Student: Which surface of the target does this minibinder cover?

Tutor: It covers a hydrophobic stretch near the N-terminus of the Bifidobacterium regulatory protein RecX, along with neighboring helices bearing leucines and acidic side chains. The structures and the binding verdicts drawn from them are computed, not measured.

Student: The target sequence is: MISADEFLGQVGMDTELSTASGSSGSDAMDRSDDERFDACKESALRSLDAAQRSSSDLAKRLIGKGYEEETVDAVICRLQQLGLLDDEAYAEDLMRYCLQRDMGERGVRMEMSRKGVEATLAARLIEEAAQRGDFVDAAYELGRSVERRTHGLERKVRMRRLWSAGGRKGHSPDTLRKVFDDLFV

The 94-residue starting binder is: GFEAEAKARYQAALRAIDARIGAAIRLAEANPDLSDDDRREAIKILRRILRKQRQQAFNKELDALLPGYRGLPREERDARLWEQLGPSAFTFNQ

How do they fit together?

Tutor: The binder's first helix rests against target Phe7, Val11 and Met13. Its second helix covers target Ala4 and Leu8 and forms salt bridges with Lys41, Glu42 and Asp49. This design is our first template, meaning the best so far, against which each variant is judged.

Student: What does S35G+A42S do?

Tutor: Predicted affinity is much lower. In the template, binder Ser35 grazes target Met1 from a loop, while Ala42 in the second helix sits against target Ala4 and Phe7. The variant has no reliable placement. A hydroxyl may suit that nonpolar patch poorly, or glycine may loosen the loop, but the effects cannot be separated.

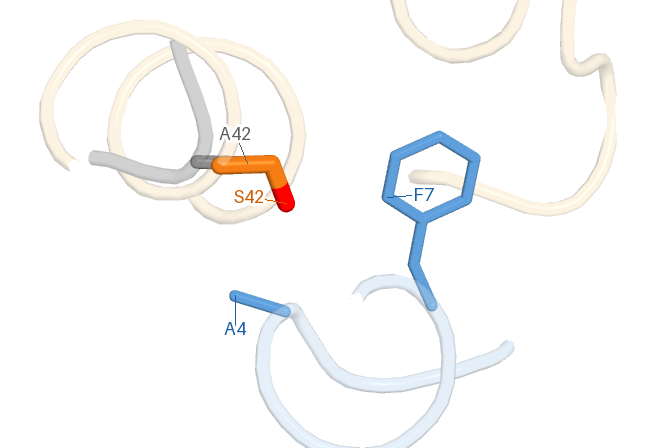
A42S is shown with the old side chain in gray, the new one in orange, and target Ala4 and Phe7 in blue. The close-ups each come from a single predicted structure, whose polar contacts are dashed; a bond that most other predictions lack is treated as absent in the text.

Student: And D38V+K60W, both in the second helix?

Tutor: That is a far poorer predicted binder, with no dependable pose. Binder Asp38 lies against target Ser3 and Ala4 and hydrogen-bonds to the Ala4 backbone, which valine's side chain cannot do. Binder Lys60 only brushes target Arg96. The hydrogen bond is a plausible loss, though the bulky tryptophan may contribute.

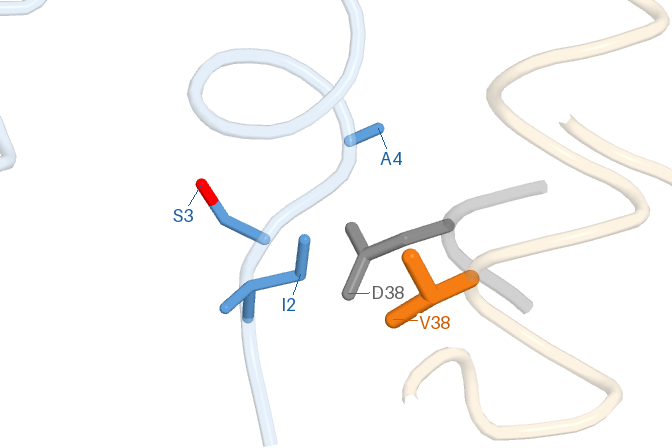
D38V is shown beside target Ile2, Ser3 and Ala4.

Student: What about E41D alone?

Tutor: It is expected to hurt. Binder Glu41, in the second helix, touches target Ala4 and pairs with target Lys41. The shorter aspartate loses both contacts yet stays near the negative target Glu42, apparently keeping the repulsion without the attraction. Binder Ile45 also loses target Leu82, and binder Asn59 loses target Asp93.

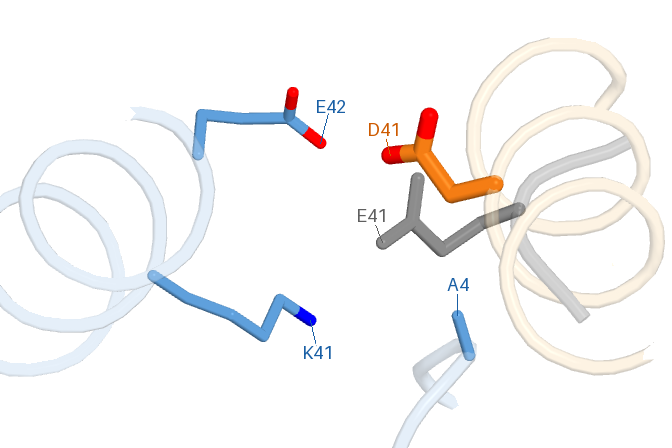
E41D appears with target Ala4, Lys41 and Glu42.

Student: How does D33R+K44R+L66F fare?

Tutor: Predicted binding is improved, and this becomes the template. Binder Arg33 keeps the loop's contact with target Ile2, including a backbone-to-backbone hydrogen bond that needs no particular side chain. Binder Arg44 preserves the salt bridge to target Glu42, and position 66 has no lasting contact before or after.

Elsewhere, binder Phe92 settles against target Gln52, Tyr90 and Asp93, while binder Ile45 and Asn59 stop packing against target Leu82 and Asp93, respectively. The new aromatic packing may explain the gain, but no single substitution can be credited.

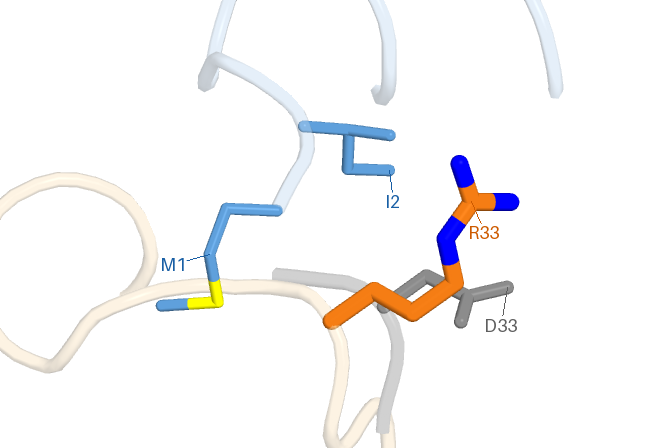
D33R is drawn next to target Met1 and Ile2.

Student: What happens with A28F+E41R?

Tutor: Predicted binding is greatly reduced, and the binder sits differently. Its first-helix position 28 moves from target Phe7 to Met13, Leu82 and Leu84. Binder position 41 leaves target Ala4 and Lys41 for Leu45, Asp49 and the like-charged Arg46. Either the added bulk or the reversed charge could drive this rearrangement.

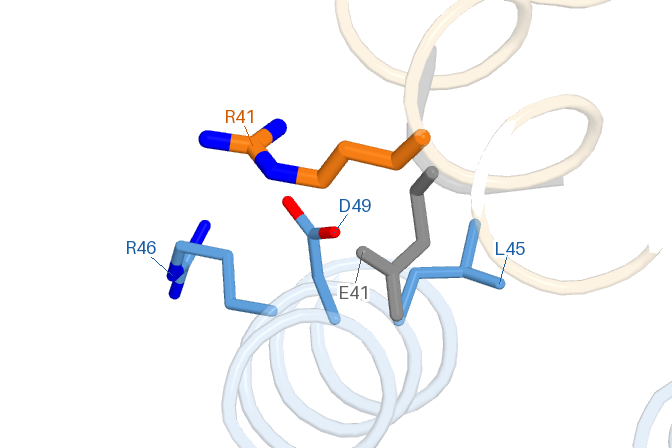
E41R is shown with target Leu45, Arg46 and Asp49, the template overlaid on the variant's pose.

Student: And E41R by itself?

Tutor: It too is predicted to diminish binding sharply, and no trustworthy pose emerges. Arginine replaces the acidic partner of target Lys41 with a long, positive side chain, probably turning attraction into repulsion. This substitution is therefore damaging even without A28F.

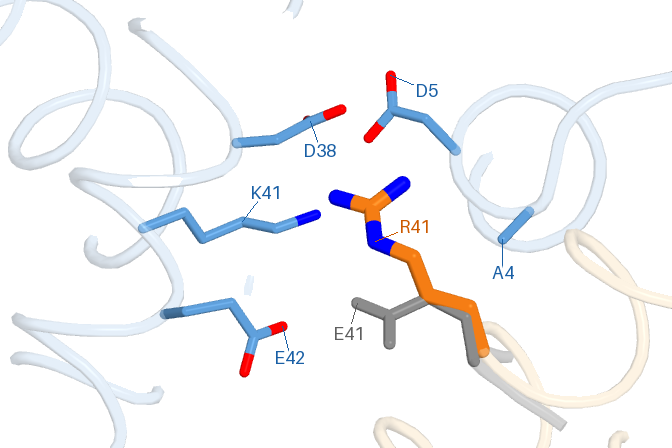
E41R is overlaid on the template's pose near target Ala4, Asp5, Asp38, Lys41 and Glu42.

Student: What comes of A42N?

Tutor: Predicted affinity is lower. Binder Ala42 nestles against target Ala4 and Phe7, whereas Asn42 hydrogen-bonds to the backbone of target Leu82 in another binding arrangement. The original nonpolar niche seems ill suited to an amide, which needs hydrogen-bond partners when buried.

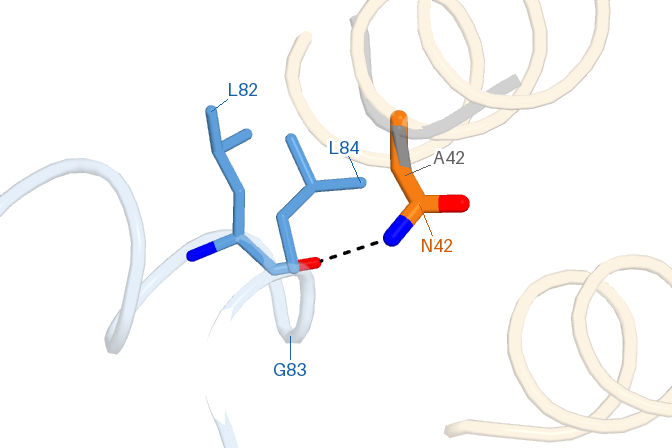
A42N appears with target Leu82, Gly83 and Leu84, the template overlaid on the variant's pose.

Student: How about E41A+R48Q+K52I, along the second helix?

Tutor: Together they are expected to hurt badly. Binder Ala41 loses the salt bridge to target Lys41. Binder Arg48 lies on target Leu45 and pairs with Asp49, whereas Gln48 touches target Leu48 and hydrogen-bonds to its backbone. Binder Lys52 rests on target Leu84, which Ile52 merely skims. The binder shifts, and its Asn59 loses a backbone hydrogen bond to target Arg96. Removing charge pairs is a likely cause, though each substitution's share is unknown.

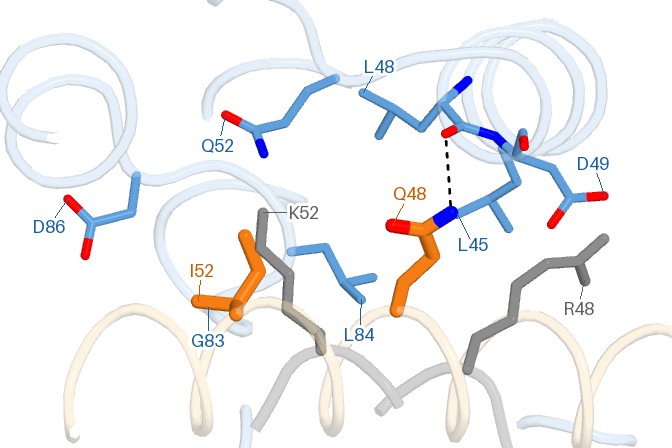
R48Q and K52I are shown with target residues including Leu45, Leu48, Asp49 and Leu84.

Student: What is the result of L34Y+R70L+A89N, all in loops?

Tutor: Predicted binding is essentially unchanged, so the template stays. The pose differs, with binder position 34 leaving target Ile2 and Phe7 as the tyrosine lies against target Leu82 and hydrogen-bonds to the backbones of Leu82 and Gly83. Binder position 70 loses its faint contact with target Leu99 and Asp134, and position 89 remains unengaged. The new contacts may simply offset the old.

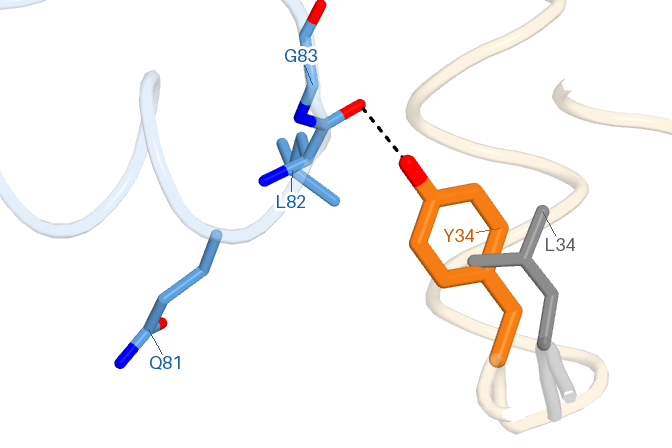
L34Y is drawn with target Gln81, Leu82 and Gly83, the template overlaid on the variant's pose.

Student: And E41G+I45Q+R74K?

Tutor: This is a much poorer predicted binder that cannot be placed with confidence. In the template, binder Glu41 pairs with target Lys41, binder Ile45 meets target Leu8 and Leu45, and Arg74 in the binder's third helix touches target Arg101. Glycine removes a charge and may weaken the helix, while glutamine brings polarity among leucines. Either could matter, and R74K is not cleared.

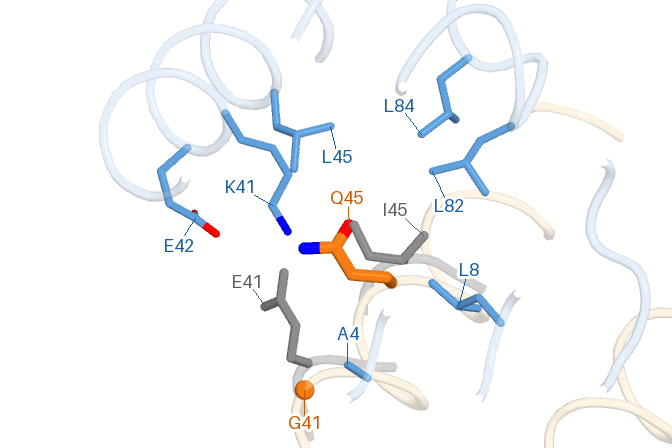
I45Q and E41G are overlaid on the template's pose near target residues including Ala4, Leu8, Lys41 and Leu45.

Student: What does L34R do alone?

Tutor: Predicted affinity is about level, and the substitution is not kept. Binder position 34 again trades target Ile2 and Phe7 for Leu82 in a different pose. Arginine's long aliphatic stem may supply substitute packing, so a similar outcome need not mean a similar interface.

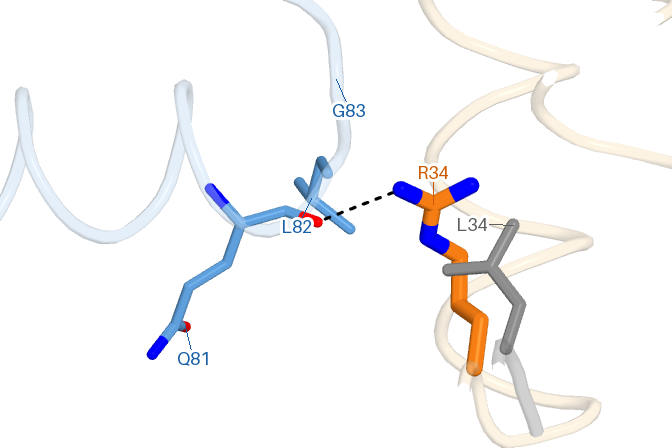
L34R appears with target Gln81, Leu82 and Gly83, the template overlaid on the variant's pose.

Student: How does E41D+E61W turn out?

Tutor: It is a better predicted binder and becomes the template. Binder Asp41 gives up the bridge to target Lys41 and only grazes Ala4, while second-helix position 61 has no persistent contact as either residue. Farther along, binder Asp63 gains a salt bridge to target Arg96 as binder Asn59 loses its hydrogen bond there. Binder Arg70 engages target Asp137 and the backbone of Arg132.

E41D alone is unfavorable in the starting design, so the tryptophan or the changed background may matter. The substituted residues' own contacts do not explain the gain.

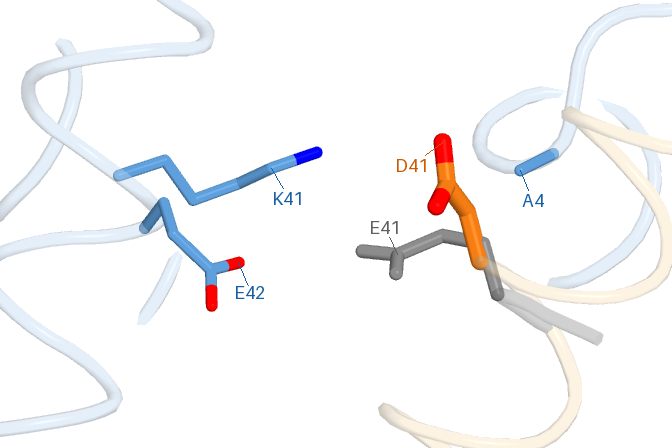
E41D is shown alongside target Ala4, Lys41 and Glu42.

Student: What about P67Y?

Tutor: It is predicted to boost binding and is carried forward. Binder Pro67, late in the second helix, has no stable contact, whereas tyrosine lightly touches target Met95, Arg96, Leu99, Arg132 and Asp134. Binder Phe66 now meets target Leu99, although binder Asp63 approaches the like-charged target Asp93. Replacing proline may regularize the helix and help seat the neighboring ring.

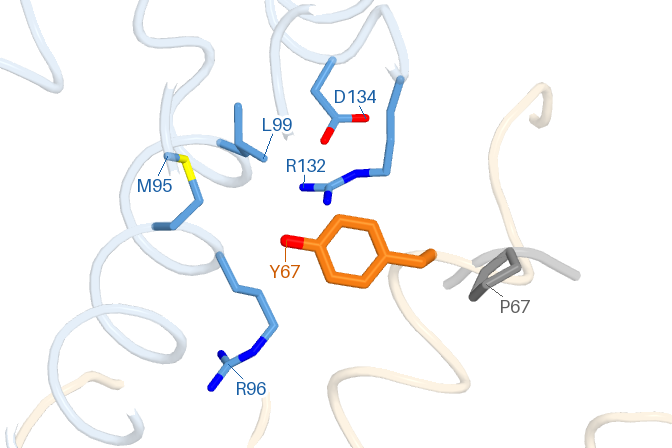
P67Y is drawn among target Met95, Arg96, Leu99, Arg132 and Asp134.

Student: And A42L+Q56K?

Tutor: Predicted binding hardly moves, so the template stands. Binder Leu42 keeps target Ala4 and Phe7 and adds Leu8, while binder position 56 exchanges a hydrogen bond with target Asp86 for a salt bridge. Binder Tyr67 also settles onto target Arg132. However, binder Ala24, Leu34 and Asp38 lose target Val11, Phe7 and Ser3, respectively, and binder Asp63 nears the acidic target Glu92. The gains and losses appear to cancel.

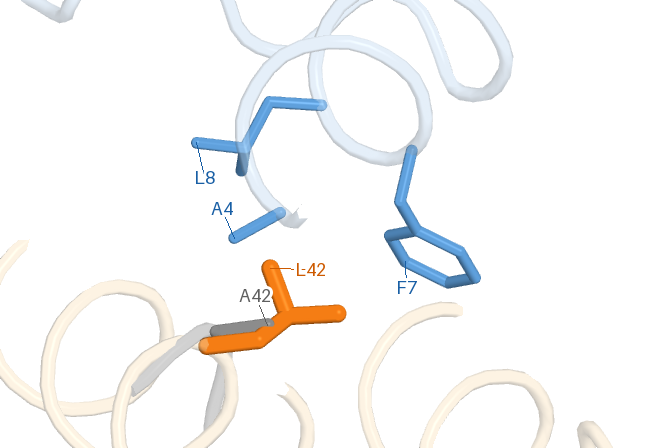
A42L appears with target Ala4, Phe7 and Leu8.

Student: What happens with R33Q+D41Q+I45V?

Tutor: Predicted affinity is far lower, with no credible pose. In the template, binder Arg33 holds target Ile2, binder Asp41 brushes target Ala4, and binder Ile45 covers target Leu8. The smaller valine may leave a gap in the hydrophobic packing, but the glutamines could also be responsible.

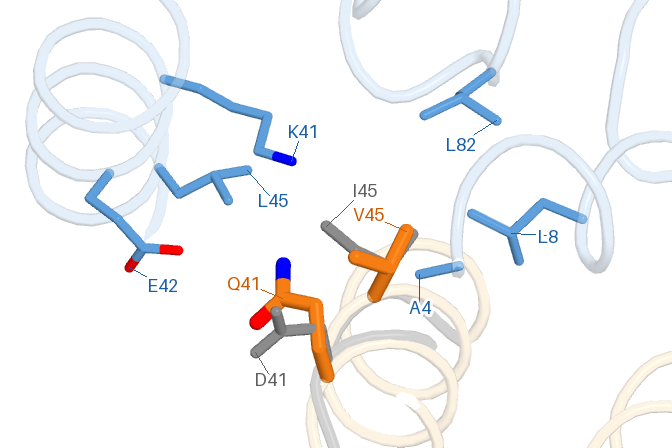
I45V and D41Q are overlaid on the template's pose near target residues including Ala4, Leu8, Lys41 and Glu42.

Student: Which design is best overall?

Tutor: The one carrying D33R+E41D+K44R+E61W+L66F+P67Y, with a confidently modelled interface and far higher predicted affinity than the start. Its sequence is: GFEAEAKARYQAALRAIDARIGAAIRLAEANPRLSDDDRRDAIRILRRILRKQRQQAFNKWLDALFYGYRGLPREERDARLWEQLGPSAFTFNQ

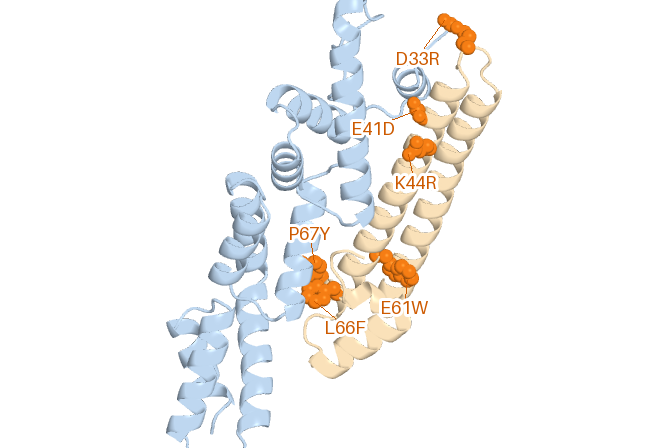
The final complex shows the target in pale blue and the binder in pale orange, with side chains that differ from the start as orange spheres.

Student: So what does this target want from a binder?

Tutor: The predictions favor nonpolar cover for target Phe7, Leu8, Val11 and Met13, supplied by binder Ile21, Ala24, Leu27, Ala28, Leu34, Ala42, Ile45, Leu46 and Ile49. Beside that patch, the binder's Asp38 and its backbone at position 33 hydrogen-bond to the target backbone.

They also favor complementary charges: binder Arg44 against target Glu42, Arg48 and Arg51 against target Asp49, and Asp63 against target Arg96. Binder Arg70, Arg74 and Glu75 extend that network. Aromatic rings broaden the interface, with binder Phe66 on target Leu99 and binder Phe92 against target Tyr90 and Tyr97, and tyrosine is preferred to proline at binder position 67.

On the binder, the predictions argue against arginine at 41, where both favored residues are acidic, and against a polar side chain such as asparagine at 42. More tentatively, since those substitutions come in combinations, they favor keeping Asp38 and Arg48 and avoiding a smaller or polar replacement for Ile45.